Scientist: The target is LSU ribosomal protein L7AE from Bacillales incertae sedis: MAYDELRRASRRIVGAKAVRRALEAGGVRLVVVARDAEEHVIAPIVALARRTGVPIELVDSMVELGRASGIDVGASVVALPREEE

The starting nanobody, numbered sequentially, is: QVQLVESGGGLVQAGGSLRLSCAASGFTSDDDQKYWYRQAPGKEREWVAAINGAGDYTRYADSVKGRFTISRDNAKNTVYLQMNSLKPEDTAVYYCNVLDDRNIARMRHYWGQGTQVTVSA

Co-folded model of the target and the binder:
Amino acid sequence: MAYDELRRASRRIVGAKAVRRALEAGGVRLVVVARDAEEHVIAPIVALARRTGVPIELVDSMVELGRASGIDVGASVVALPREEE
Amino acid sequence: QVQLVESGGGLVQAGGSLRLSCAASGFTSDDDQKYWYRQAPGKEREWVAAINGAGDYTRYADSVKGRFTISRDNAKNTVYLQMNSLKPEDTAVYYCNVLDDRNIARMRHYWGQGTQVTVSA
Repeated sequence: MAYDELRRASRRIVGAKAVRRALEAGGVRLVVVARDAEEHVIAPIVALARRTGVPIELVDSMVELGRASGIDVGASVVALPREEE
Repeated sequence: QVQLVESGGGLVQAGGSLRLSCAASGFTSDDDQKYWYRQAPGKEREWVAAINGAGDYTRYADSVKGRFTISRDNAKNTVYLQMNSLKPEDTAVYYCNVLDDRNIARMRHYWGQGTQVTVSA
């Protein structure tokens, strides 16, 4: 599940802008999006992840995604960087 | 309406192999990301493998890496899971899953009904 991946990761990329940049650079192995985040925030991320072949997982809420990512606020999208290289 | 039907499960001795199939139908895009999950009795469902729409990027859970291979045949709208070197701890119901992201406001995962895999010692 996405939460197990988030808990084990040593680094996380939080936020739509940062995740988009990371996806463009090709350094992402997983994108996690919150179901209750606004469509206009998520849609470009989903499109880019699909285009670059990065898997997408859904979680129920921004509160849960933020908590699982170790932050005090909600998160609309979080990415996990590739660990290879 | 998206429908996913898994097949290919069964009873196999440890060290053996099985190949699961997941046939998709309905309003699925042939570029939808697809996943395999599994659930052993009394345990939470866990992710096993993922494949992107083009089929050129795959990911695996650590517990199956090197033993399982996910693949897809978009002409048949079918995803496969080749399971080699099976262990008793691989015993579970295996579920196919697709992310329908054509309408972001209604984006969701769809699940099949599952196929049982039993690995005897």

Colleague: All structures and binding effects here are computed rather than measured.

Scientist: Suppose the binder carries Ile104Val+His109Tyr. Is it predicted to bind more poorly?

Colleague: Yes, more poorly. Binder Ile104 lies against target Glu39, Ile42, Ala43 and Val46, and His109 against target Leu58. The mutant cannot be placed reliably, so its contacts offer no explanation.

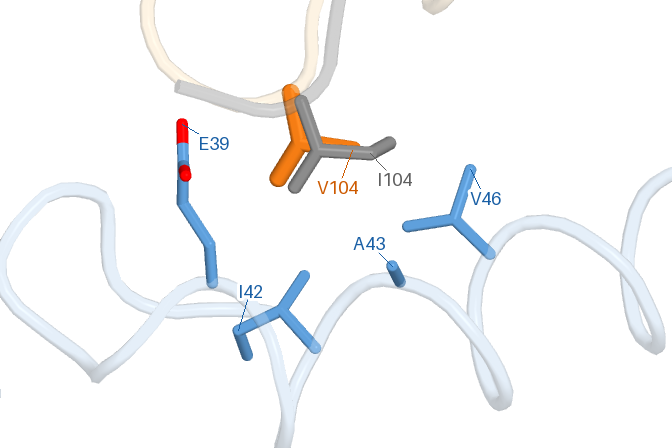
Ile104Val near target Glu39, Ile42, Ala43 and Val46, with the old side chain gray, the new orange and target residues blue. Dashes in these pictures mark polar contacts in a single prediction; only those that persist from model to model count as bonds in the text.

Scientist: Should we consider Asp31Met+Arg59Phe a downgrade from the parent sequence?

Colleague: No, essentially a lateral move in the predictions, so the parent stays. Salt bridges to target Arg50 and Glu5 disappear, the binder shifts, and its Phe59 meets target Thr52 and Gly53, perhaps compensating.

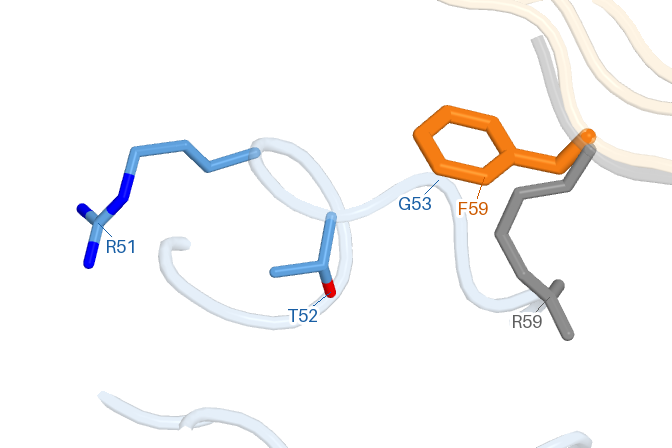
Arg59Phe near target Arg51, Thr52 and Gly53, with the old binder overlaid on the new pose.

Scientist: Does Gln33Met+His109Arg weaken predicted binding?

Colleague: Yes, it does. Binder Gln33 hydrogen-bonds to the target's Val54 backbone, which methionine's side chain cannot replicate. That may matter, but His109 also changes, and no dependable pose emerges.

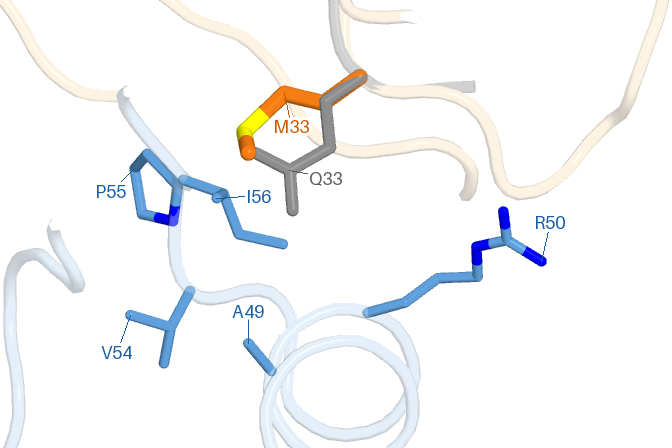
Gln33Met overlaid on the earlier pose, near target Arg50, Val54, Pro55 and Ile56.

Scientist: With Gln33Tyr+Arg59Gln, would we expect a poorer binder?

Colleague: Yes, a poorer one. This replaces the side chains that bond to target Val54 and Glu5. The mutant's placement is uncertain, so neither substitution can be singled out.

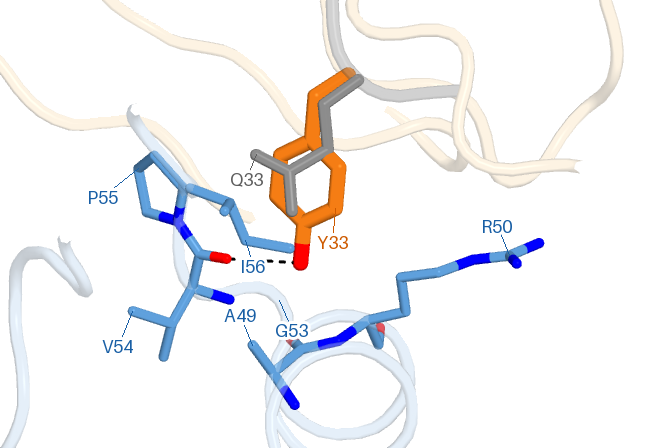
Gln33Tyr near target Arg50, Gly53, Val54, Pro55 and Ile56.

Scientist: Is Leu99Tyr+His109Trp a downgrade?

Colleague: Yes, a predicted downgrade. Both original residues touch target Leu58, and binder Leu99 also meets target Ile56. Bigger rings may crowd this strand, though there is no reliable structure to show it.

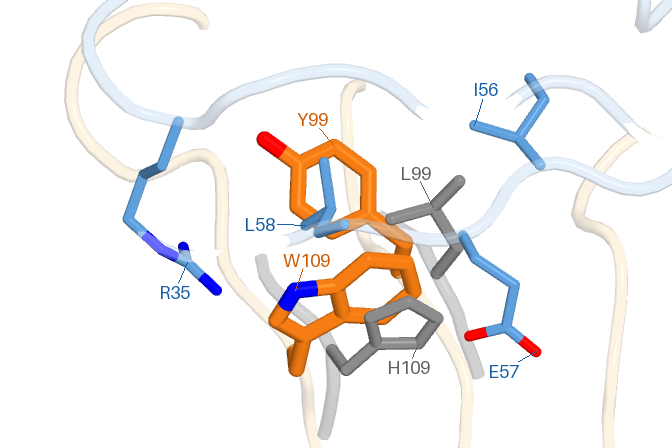
Leu99Tyr+His109Trp overlaid on the earlier pose, near target Arg35, Ile56, Glu57 and Leu58.

Scientist: Does Asp32Asn+Leu99Tyr weaken binding?

Colleague: Yes, it is predicted to, again without a settled pose. Binder Asp32 only grazes target Arg50. Both Tyr99 mutants fare worse, suggesting leucine fits better, although neither isolates that substitution.

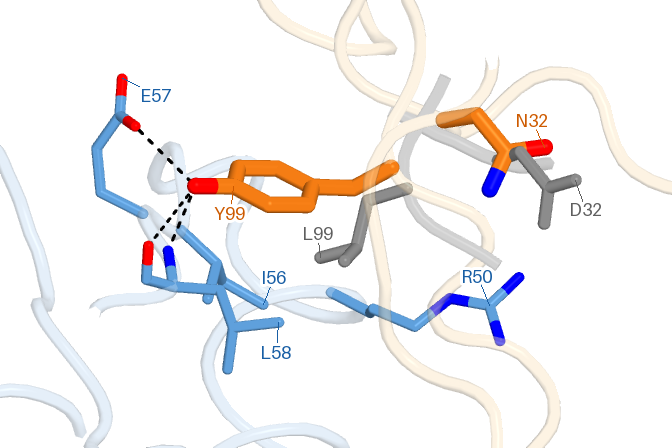
Asp32Asn+Leu99Tyr near target Arg50, Ile56, Glu57 and Leu58.

Scientist: Suppose Asp32Phe+Tyr57Val is present. Would the binder be poorer?

Colleague: No, it is predicted to be far better, and becomes the parent sequence. Binder Tyr57 touches target Pro55, whereas Val57 meets target Thr52; Phe32 finds no lasting partner. Binder framework residues Glu44 and Arg45 reach target Asp4 and Met1, while Asp31 loses its bridge to target Arg50. The binder may seat more favorably, but the credit cannot be divided.

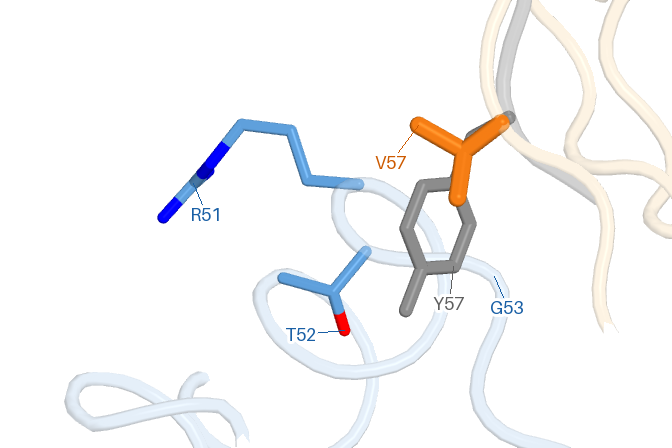
Tyr57Val near target Arg51, Thr52 and Gly53, with the old binder overlaid on the new pose.

Scientist: Should Tyr35Val+Gly53Val count as a downgrade from this parent?

Colleague: No, a computed upgrade, and both substitutions carry forward. Binder position 35 gives up its contacts with target Pro55 and Ile56, but Val53 rests against target Arg50, which glycine hardly reaches. Binder Gln33 gains hydrogen bonds to the target backbone at Gly53 and Val54, possibly helped by having a smaller neighbor.

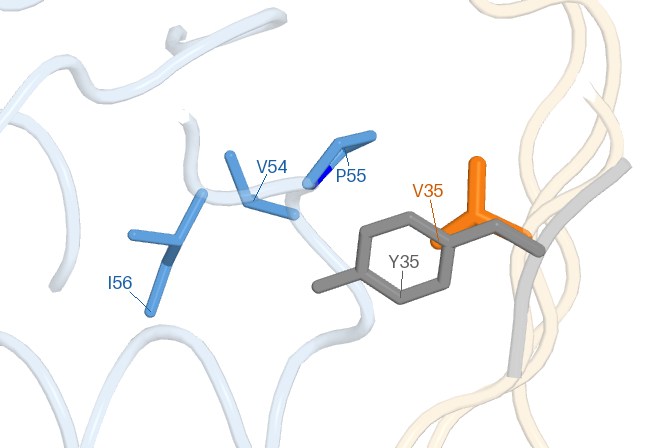
Tyr35Val near target Val54, Pro55 and Ile56.

Scientist: Does Ala50Gly+Ile104Leu weaken modelled binding?

Colleague: Yes, it does. Without its methyl group, binder position 50 loses target Pro55. Binder Leu104 keeps target Glu39, Ala43 and Val46 but loses Ile42. Looser nonpolar packing at either site could be responsible.

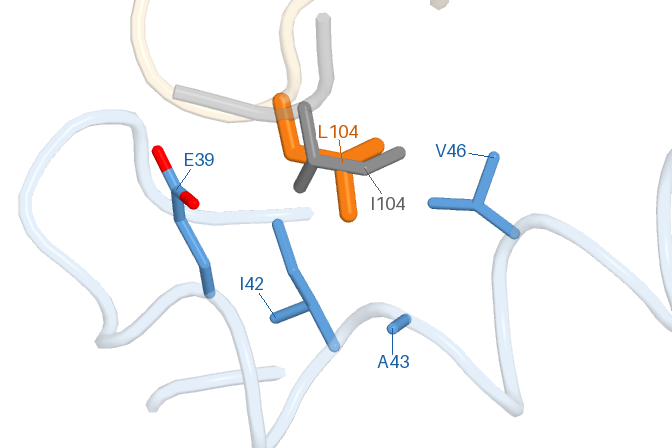
Ile104Leu near target Glu39, Ile42, Ala43 and Val46.

Scientist: Would Asp31Gly+Arg59Phe make a poorer binder?

Colleague: Yes, a far poorer one, by prediction. Binder position 31 loses its backbone hydrogen bond to target Arg50. Binder Phe59 lies against target Arg29, Val54, Pro55 and Arg82, but lacks arginine's bond to the target's Thr52 backbone. Since the earlier Phe59 mutant is neutral, the cost may depend on the changed parent or on glycine's flexibility.

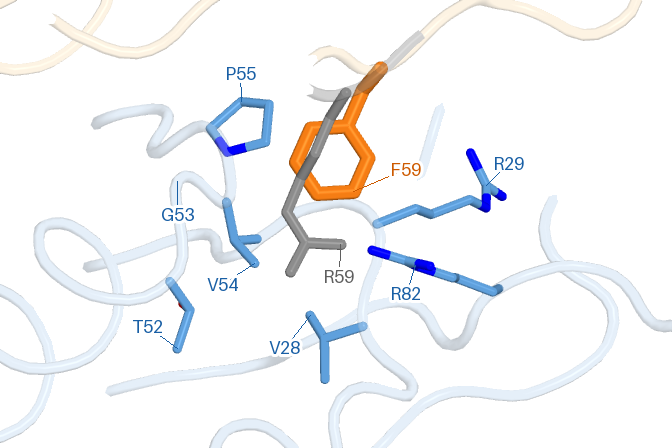
Arg59Phe near target Arg29, Thr52, Val54, Pro55 and Arg82.

Scientist: Is Val53Leu+Asp101Asn a step down from the parent sequence?

Colleague: Yes, a large predicted step down, with no trustworthy pose. Binder Val53 and Asp101 both touch target Arg50, the aspartate through a salt bridge. Removing that charge is a plausible cause, though the bulkier leucine may contribute.

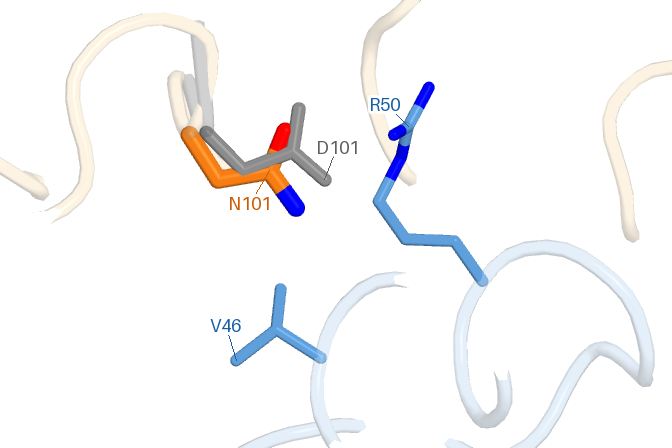
Asp101Asn near target Val46 and Arg50.

Scientist: Does Val53Gly+His109Arg weaken binding?

Colleague: Yes, computed binding weakens. Binder Gly53 only brushes target Arg50. Binder Arg109 trades histidine's bond to the target's Ile56 backbone and packing against Leu58 for a Leu58 backbone bond and a bridge to target Glu57. It also approaches target Arg35, where repulsion may offset those gains.

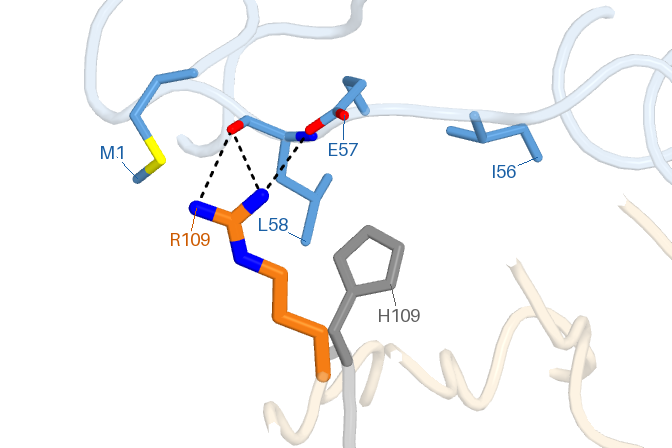
His109Arg near target Met1, Ile56, Glu57 and Leu58.

Scientist: Suppose we have Ala50Val+Asn52Glu. Is a poorer binder expected?

Colleague: No, a better one, and it becomes the parent. Binder Val50 keeps target Pro55 and adds target Gly53. Binder Glu52 exchanges asparagine's bond to the target's Arg51 backbone for a salt bridge with target Arg50, which binder Asp31 also bridges again, although binder Val53 loses contact there. Charge pairing and fuller packing may both help.

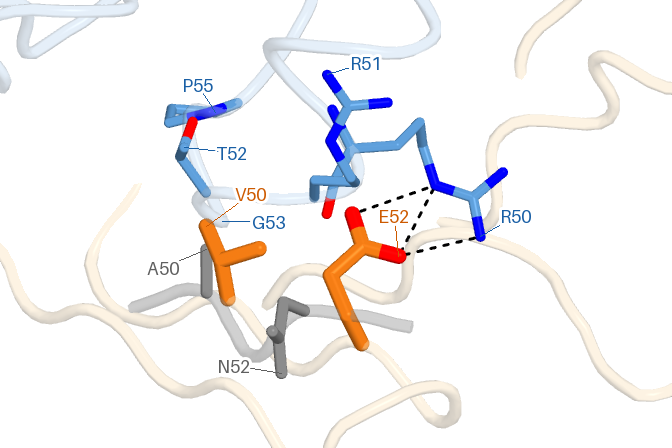
Ala50Val+Asn52Glu near target Arg50, Arg51, Gly53 and Pro55.

Scientist: Should we regard Val50Leu+Asp56Tyr as a downgrade?

Colleague: Yes, a modelled downgrade. Binder Leu50 adds target Val54 to valine's contacts, and binder position 56 has no steady partner either way. Those contacts don't explain the decline; losses elsewhere, including binder Asp31's bridge to target Arg50, might.

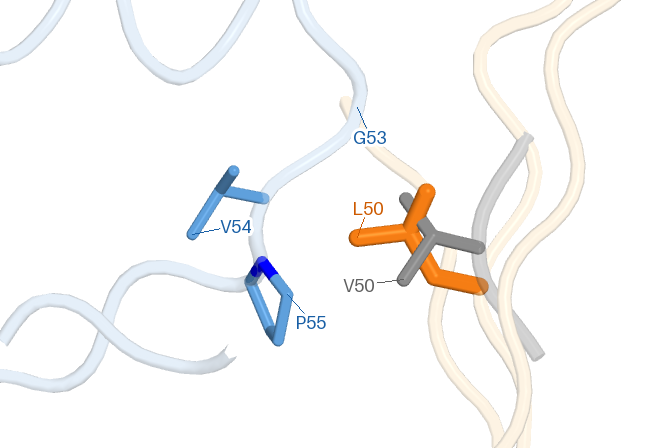
Val50Leu near target Gly53, Val54 and Pro55.

Scientist: Does Arg59Asn+Ile104Val weaken binding?

Colleague: No, it strengthens predicted binding, and both substitutions are kept. Binder Asn59 drops arginine's bonds to the target backbone at Val28 and Thr52, keeps that at Gly53, and hydrogen-bonds to target Arg82. A neutral amide may suit that positive neighbor. Binder Val104 loses target Val46 but retains its other helix contacts. It also appears in an earlier, poorer mutant, so its own effect is unclear.

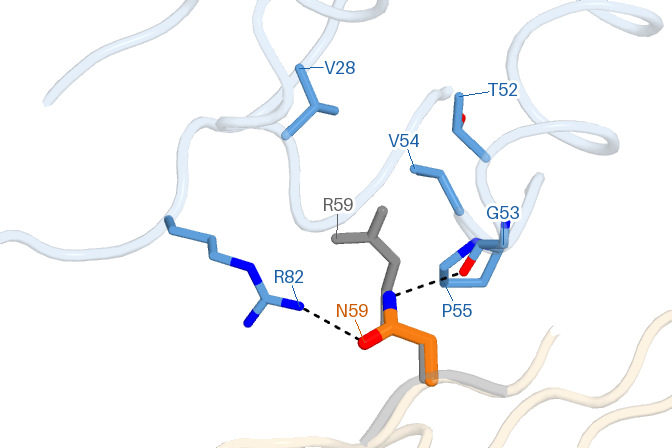
Arg59Asn near target Val28, Thr52, Gly53 and Arg82.

Scientist: With Glu52Arg+His109Arg present, would the binder be poorer?

Colleague: Yes, it is predicted to be far poorer. Binder Arg52 puts a positive charge beside target Arg50 in place of a salt bridge, probably causing repulsion. Binder Arg109 bridges to target Glu57 but loses histidine's hold on Ile56 and Leu58, which may also cost.

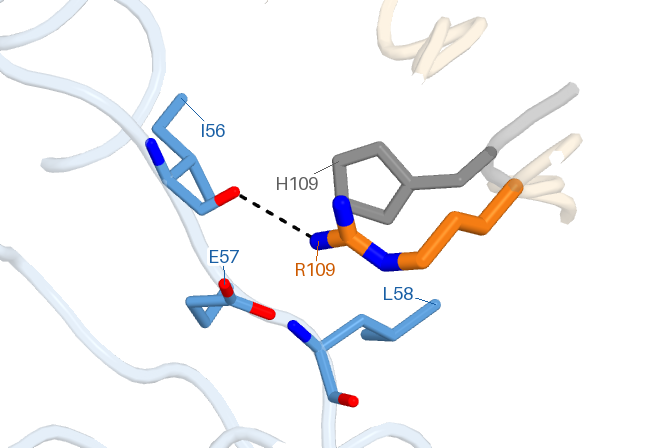
His109Arg near target Ile56, Glu57 and Leu58.

Scientist: Which design comes out best overall?

Colleague: The one carrying Asp32Phe+Tyr35Val+Ala50Val+Asn52Glu+Gly53Val+Tyr57Val+Arg59Asn+Ile104Val. Its interface is confidently modelled, and it is predicted to bind far better than the start.

Its sequence is: QVQLVESGGGLVQAGGSLRLSCAASGFTSDDFQKVWYRQAPGKEREWVAVIEVAGDVTNYADSVKGRFTISRDNAKNTVYLQMNSLKPEDTAVYYCNVLDDRNVARMRHYWGQGTQVTVSA

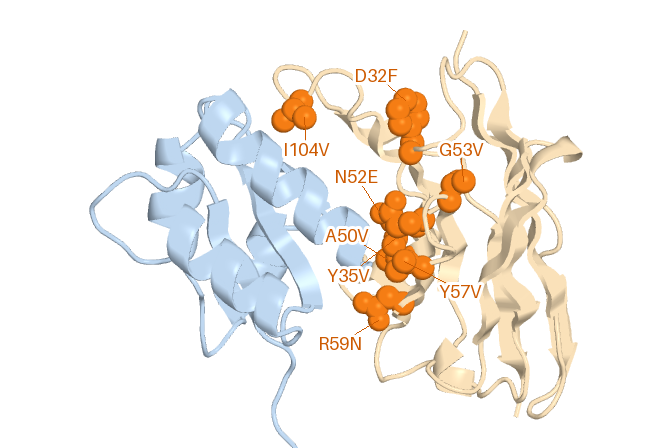
The final complex, with the target pale blue, the binder pale orange and side chains that differ from the start as orange spheres.

Scientist: What does this target want from a binder?

Colleague: The predictions favor acidic side chains at binder positions 31, 52 and 101, surrounding target Arg50. They also favor hydrogen-bond donors along the target backbone from Gly53 to Ile56, supplied by binder Gln33, Asn59 and His109.

Nonpolar binder residues of moderate size provide the packing: Val50 against target Pro55, Leu99 against target Ile56, Val104 along the helix at target Ile42 and Ala43, and Met107 among target Val33, Val46 and Leu58. The binder's framework extends the interface, with Tyr37 at target Met1 and Glu57, and Trp47 at target Arg29 and Pro55.

Because the substitutions come in pairs, individual preferences remain inferences. Still, the predictions argue against removing or reversing negative charge at binder positions 101 and 52, replacing Gln33 or His109, putting a large ring at 99, or departing from valine toward glycine or leucine at 50 and 53.